# A nanobody against a fish chemokine domain

The target was a chemokine interleukin-8-like domain-containing protein from Otophysi.

Target sequence: MSTAAAALLLFTAVFWGKTEAFSDDALDCCLSTSGQLVPRHIVVSYMVQSQDTGCSLSATVFITRKGKRLCSPPPEHKAYPWVAKLIAHLEKLQEKQHNKRQ

Starting nanobody, numbered sequentially along its chain: EVQLVESGGGLVQPGGSLRLSCAASGFTFDSRTIIGWVRRAPGKGEELVAYLIGRGEITDYADSVKGRFTISADISKNTAYLQMNSLRVEDTAVYYCAKWDDPGGLTHIHWGQGTLVTVSS

Co-folded model of the target and the binder:
Amino acid sequence: MSTAAAALLLFTAVFWGKTEAFSDDALDCCLSTSGQLVPRHIVVSYMVQSQDTGCSLSATVFITRKGKRLCSPPPEHKAYPWVAKLIAHLEKLQEKQHNKRQ
Amino acid sequence: EVQLVESGGGLVQPGGSLRLSCAASGFTFDSRTIIGWVRRAPGKGEELVAYLIGRGEITDYADSVKGRFTISADISKNTAYLQMNSLRVEDTAVYYCAKWDDPGGLTHIHWGQGTLVTVSS
């Protein structure tokens, strides 16, 4: 298994891993959400927060190309079906990029 | 200050066409510009209908309008357009021009006043 794959996971996890090493349940949690529409070409990644991840609020965190965190409703929220669609788009893009690198 | 002024809405029969205009001021279209159209219909949420990035190098559309609507820009007039063809009753909505602000991330949307499009026989 290549050290480059482990290093990539460590780089993304290093930012996140510093907070995980201290297990701060509120450190990176969204405290509120906005229903503002997000054009899909400006986001590069996402994560979903909930009580299972140690956050009191269910939300989707979109990461922009400039590293900004956008707090959006959770993907199951029926009033904002665009959220789940954007997540699906990002997962498709990540799958394509992963396949090409291998 | 960013200002967006929409025009071109009105009453049209199904199958008809309309062109919406969004005259912009307070910024010049550049490679980072993100501008588009959002619609709201009674009893429904917001839908991002179409947007462009830059001077139109990248465009994107909601599945519900793809193939029928075209977004474009005229840089010399600092204006974005939405050409709406083959209109359907379900396209009836208030259409808002929107610009996504990017000072360190996408944190704010500038809105126009909206223009009503009614598709009815």

Every structure and every shift in binding here was computed, not measured.

## CDR2 and CDR1 around target Pro39 and His41

We began in the nanobody's CDR2 by changing isoleucine 53, which rested against target His41, to threonine. The predicted verdict was neutral for binding, so the starting design remained our template, the best design so far. The mutant could not be placed reliably on the target, leaving no contacts to explain the result.

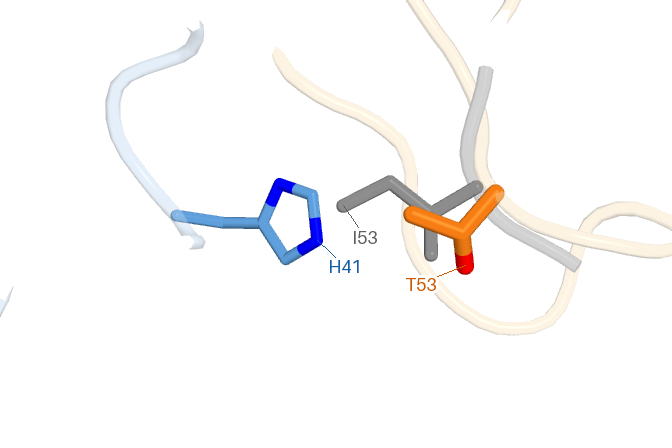
Isoleucine 53 to threonine beside target His41, with the old side chain gray, the new one orange and the target blue. Each close-up shows one of several predicted models, with close polar atoms joined by dashes; the text counts only contacts that most of the models share.

Next came isoleucine 58 to leucine, at another CDR2 position touching target His41. Predicted binding worsened, and we kept the template. No dependable pose emerged, but since these side chains are isomers, the position of the branch may have mattered.

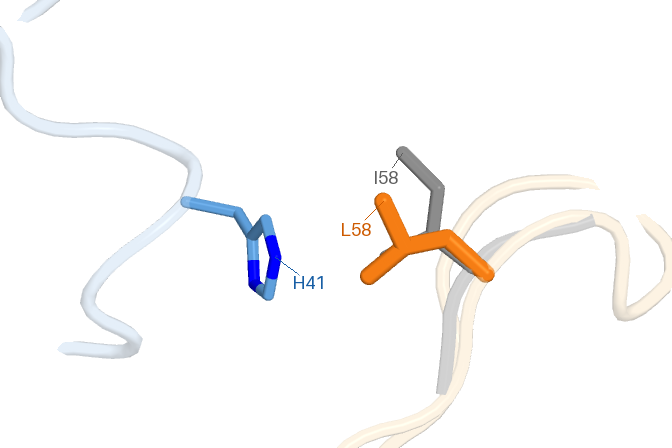
Isoleucine 58 to leucine, laid onto the template's pose beside target His41.

We then paired isoleucine 58 to leucine with tyrosine 51 to asparagine. Tyr51, also in CDR2, lay against target Pro39 and His41, hydrogen bonding to that histidine and to the backbone of Arg40 and His41. The binding outlook was likely negative, and neither change was kept. The pose was uncertain, and because the leucine had already fared worse alone, we could not single out the asparagine.

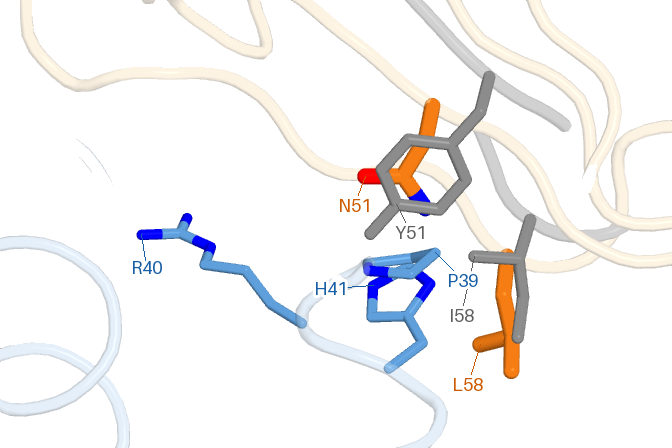
Tyrosine 51 to asparagine and isoleucine 58 to leucine, with target Pro39, Arg40 and His41.

In CDR1, we changed isoleucine 34, which touched target Pro39, to phenylalanine. In silico, this lowered affinity, so the template stood. The mutant had no clear placement; perhaps the rigid ring was too bulky for the space.

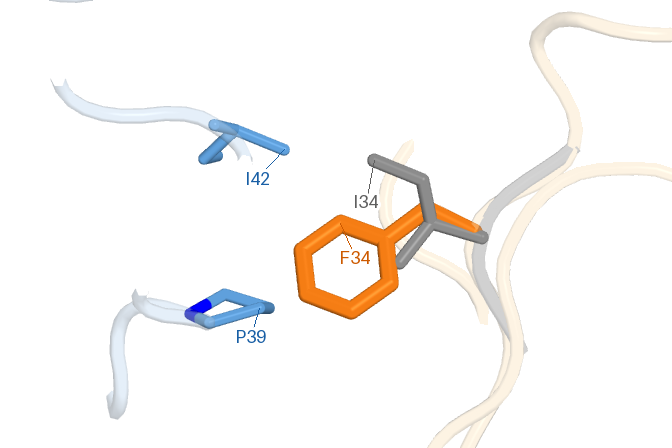
Isoleucine 34 to phenylalanine, laid onto the template's pose near target Pro39 and Ile42.

Another mutant combined tyrosine 51 to asparagine with threonine 107 to serine. It replaced both the ring beside target Pro39 and His41 and a CDR3 residue that only grazed target Gln36 and Lys68. The computed verdict was destabilizing for binding, and we dropped the pair. Asparagine had now appeared in two weaker mutants, but never alone or in a trustworthy pose, so its role stayed unresolved.

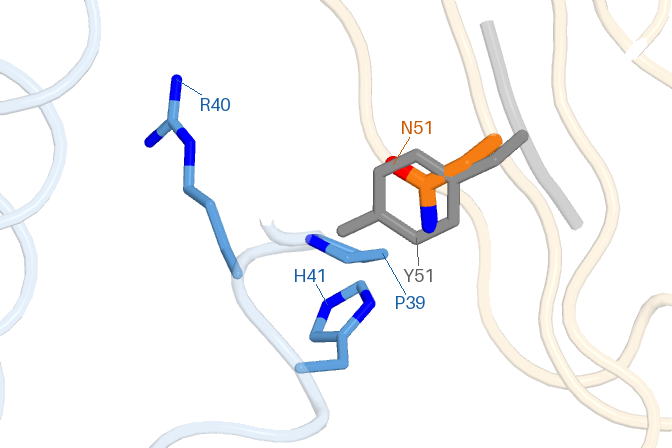
Tyrosine 51 to asparagine, with target Pro39, Arg40 and His41.

## CDR3 and the target strand around Leu70

What about changing threonine 107 to valine, at that same glancing contact with target Gln36 and Lys68? Predicted binding improved, and this mutant became the template. Val107 settled against target Leu70. Valine has a methyl where threonine has a hydroxyl, which plausibly suited that hydrophobic neighbor in this arrangement of the loop.

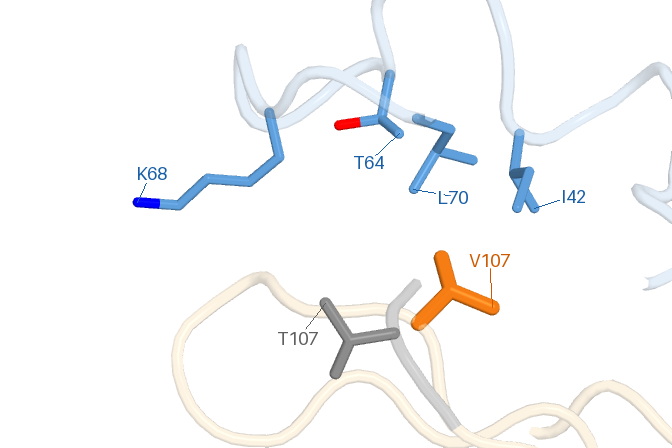
Threonine 107 to valine, with target Ile42, Thr64, Lys68 and Leu70.

Staying in CDR3, we changed tryptophan 100 to valine and glycine 105 to tryptophan. Trp100 hydrogen bonded to the backbone of target Leu37 and leaned on Pro39, while Gly105 just brushed target Lys68. The predicted outlook was strongly negative, and we discarded both changes. No convincing pose was found. Losing the indole, crowding the glycine's position, or both could have been responsible.

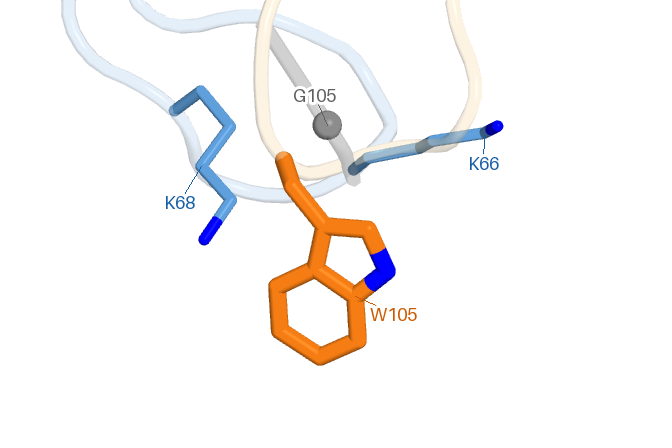
Glycine 105 to tryptophan, laid onto the template's pose near target Lys66 and Lys68.

We next changed aspartate 102, the CDR3 residue forming a salt bridge with target Lys66, to phenylalanine. In silico, affinity was about the same, so the template stayed.

The ring met target Ile42, Lys68 and Leu70, and the residue's backbone hydrogen bonded to Lys68. Binder Ile34 reached target Ile42, binder Asp60 hydrogen bonded to target His41, and binder Gly105 made a backbone-to-backbone hydrogen bond with target Cys71. But the salt bridge went, and binder Val38, Ile53 and Val107 let go of target Leu37, His41 and Leu70, respectively. Gains and losses apparently cancelled.

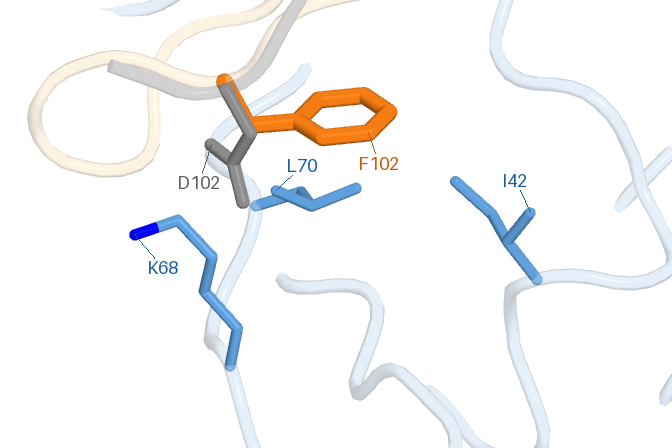
Aspartate 102 to phenylalanine near target Ile42, Lys68 and Leu70, with the earlier binder laid onto the new pose.

Then we changed valine 107, the template's contact with target Leu70, to lysine. The predicted verdict was severely destabilizing for binding, and valine stayed. With no reliable pose, we could only suspect that a long, charged side chain fitted poorly beside a leucine on an already basic stretch of the target.

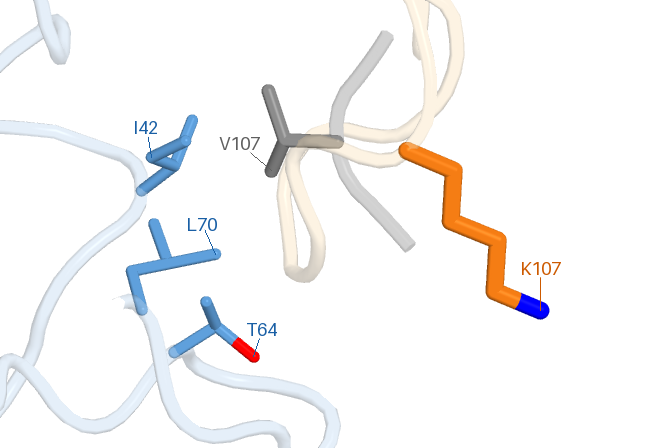
Valine 107 to lysine, laid onto the template's pose near target Ile42, Thr64 and Leu70.

The next mutant joined arginine 32 to aspartate with aspartate 102 to phenylalanine. Arg32, in CDR1, had no lasting contact in this template, though in the starting design it sat near target Lys66, the partner of binder Asp102. Computed binding improved, and both changes entered the template.

The pose shifted, and Asp32 lightly touched target Lys66. Phe102 again met target Ile42, Lys68 and Leu70, with its backbone bond to Lys68. Binder Ile34 and Ile53 gained target Ile42, and binder Asp60 hydrogen bonded to target His41, while binder Val38 and Val107 lost target Leu37 and Leu70. Since phenylalanine alone had been neutral, the gain seemed to need Asp32, perhaps because it restored a negative charge near that lysine.

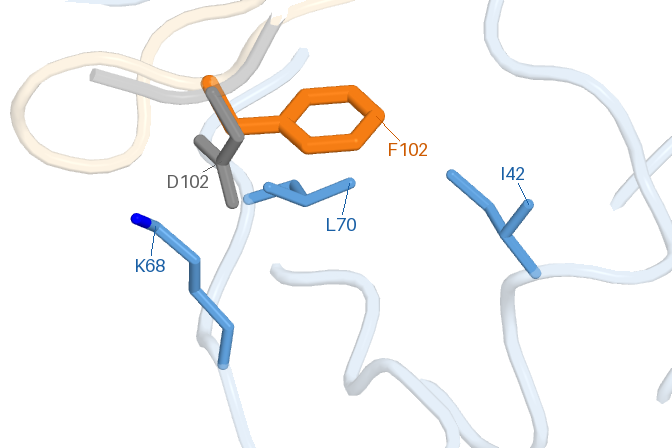
Aspartate 102 to phenylalanine among target Ile42, Lys68 and Leu70, with the previous binder overlaid on the new pose.

## The outer edge of CDR2

We changed arginine 55 to asparagine and glutamate 57 to alanine, at two CDR2 positions with no consistent hold on the target. Predicted binding held about level, and the template was unchanged. The new residues found no steady partners either, which probably explained the indifference.

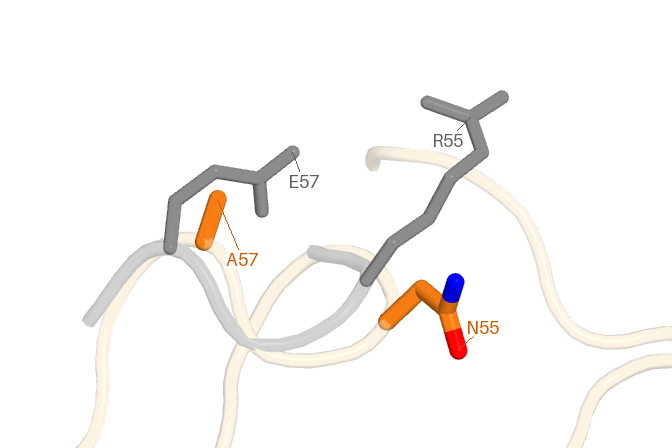
Arginine 55 to asparagine and glutamate 57 to alanine, with no target residue close enough to draw.

## CDR3 and the target backbone

Back in CDR3, we changed tryptophan 100 to isoleucine and glycine 105 to phenylalanine. Trp100 still engaged target Pro39 and the Leu37 backbone, and Gly105 now shared a backbone hydrogen bond with target Cys71. The modelled outlook was sharply negative, so we left both changes behind. The pose was unresolved. Isoleucine cannot donate the indole's hydrogen bond, and a ring might have disrupted the backbone pairing, but we could not separate those effects.

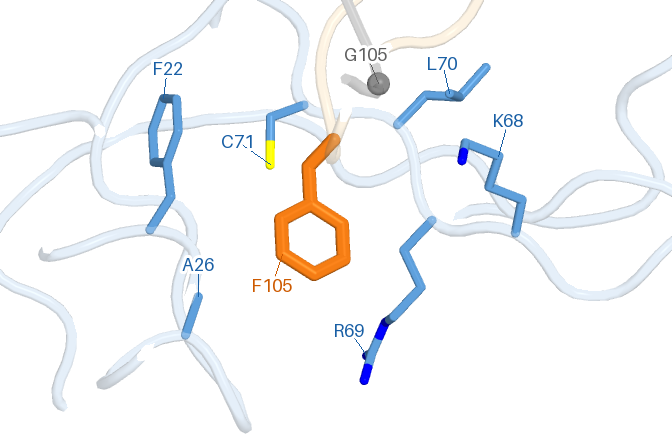
Glycine 105 to phenylalanine, with target Phe22, Ala26 and Lys68 through Cys71.

We also changed tryptophan 100 to phenylalanine alone, at that same contact with target Leu37 and Pro39. In silico, affinity fell, and tryptophan stayed. The smaller ring still touched target Pro39 but made no hydrogen bond to Leu37. Target His41 also lost a hydrogen bond from binder Tyr51 and its contact with binder Ile53. This suggested that an aromatic ring was not enough, and that the indole's NH or its size mattered.

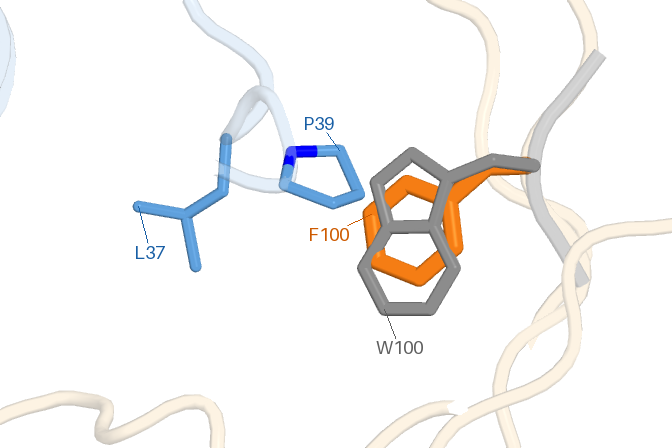
Tryptophan 100 to phenylalanine, with target Leu37 and Pro39.

## Along the target from Ser34 to Ile42

In CDR2, we changed tyrosine 51 to serine. In this template the tyrosine lay against target Pro39 and His41, hydrogen bonding to the histidine's side chain and backbone. The predicted verdict was stabilizing for binding, and serine joined the template.

Ser51 kept a hydrogen bond to target His41. Binder Asp60 lost its own bond to that histidine but pressed against target Arg40, which also gained a hydrogen bond from the backbone of binder Tyr61. The small hydroxyl side chain may have let this stretch settle closer to the arginine. Asparagine had been tried only in pairs on an earlier template, so it offered no clean comparison.

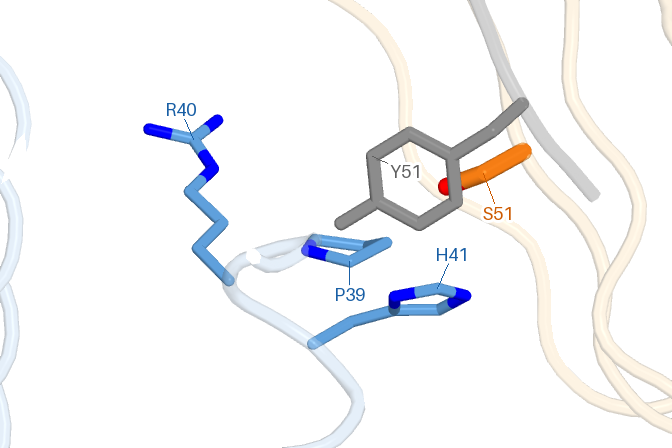
Tyrosine 51 to serine, with target Pro39, Arg40 and His41.

We then changed isoleucine 58 to tyrosine and phenylalanine 102 to tyrosine. The isoleucine touched target His41, and the phenylalanine covered target Ile42, Lys68 and Leu70. Computed binding held roughly steady, and we retained the template. Tyr58 only skimmed His41, Tyr102 kept Lys68 and Leu70 but not Ile42, and binder Tyr61 lost its bond to target Arg40. These thinner contacts did not explain the even result.

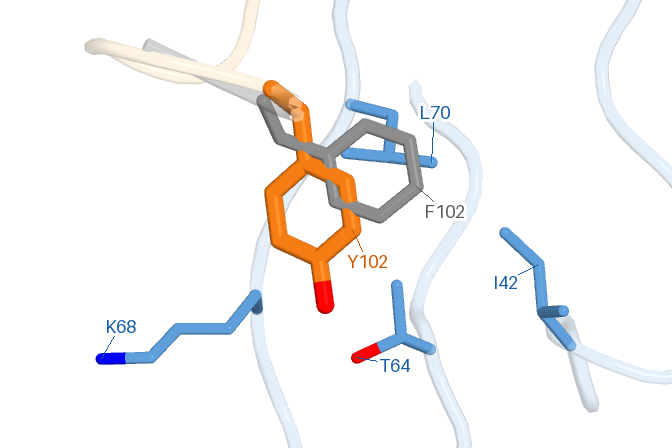
Phenylalanine 102 to tyrosine, with target Ile42, Thr64, Lys68 and Leu70.

In CDR3, we changed valine 107 to threonine. By now the valine lay against target Gln36, with its backbone hydrogen bonded to target Ser34. The binding outlook was likely positive, and this mutant became the template. Thr107 kept both contacts and added target Val38. Why would a reversal help? Valine had been favored beside target Leu70, but the position had since acquired more polar neighbors, which probably suited threonine.

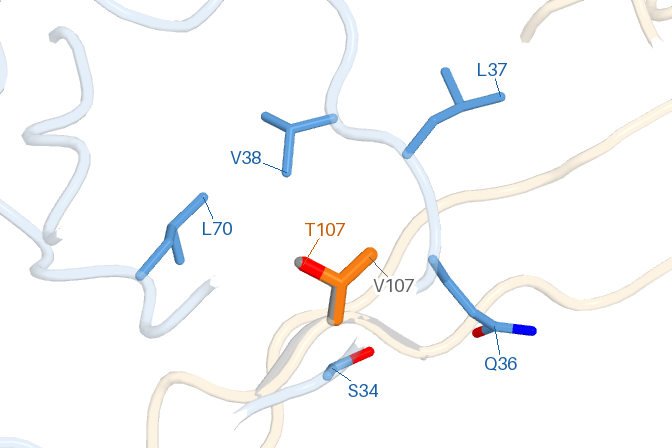
Valine 107 to threonine, with target Ser34, Gln36, Leu37, Val38 and Leu70.

## The whole interface

That mutant was the best overall, predicted to bind far better than the start and with a confidently modelled interface. It carried arginine 32 to aspartate, tyrosine 51 to serine and aspartate 102 to phenylalanine.

Final sequence: EVQLVESGGGLVQPGGSLRLSCAASGFTFDSDTIIGWVRRAPGKGEELVASLIGRGEITDYADSVKGRFTISADISKNTAYLQMNSLRVEDTAVYYCAKWDFPGGLTHIHWGQGTLVTVSS

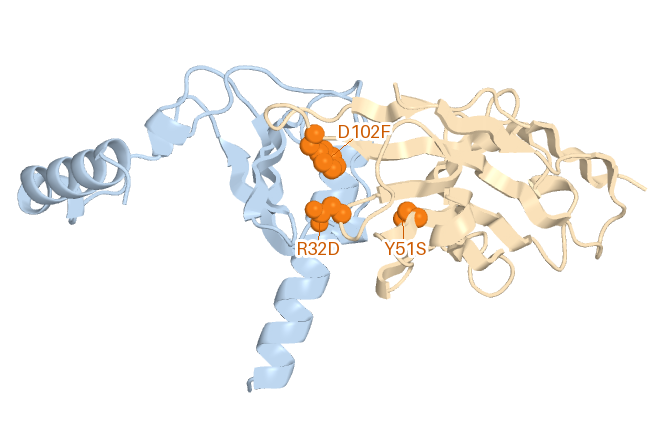
The final complex, with the target pale blue, the binder pale orange and side chains that differ from the start as orange spheres.

So what did this target want? In CDR3, the predictions favored tryptophan at 100 for target Pro39 and the Leu37 backbone, and glycine at 105, paired with target Cys71. They favored an aromatic ring at 102, over target Ile42, Lys68 and Leu70, when accompanied by aspartate at 32, which ended in a salt bridge with target Lys66. Binder Leu106, Thr107 and Ile109 lined the target loop from Thr33 to Val38, with the choice of threonine or valine at 107 apparently depending on the pose.

Around target Arg40, His41 and Ile42, the favored binder had serine at 51, isoleucines at 34, 53 and 58, and Asp60 in a salt bridge with the arginine. Its framework Leu48 covered target Leu37 and Pro39.

The predictions argued against lysine at 107, phenylalanine at 34 or 100, and leucine at 58. Asparagine at 51 and bulky rings at 105 also looked risky, though we saw them only alongside other changes.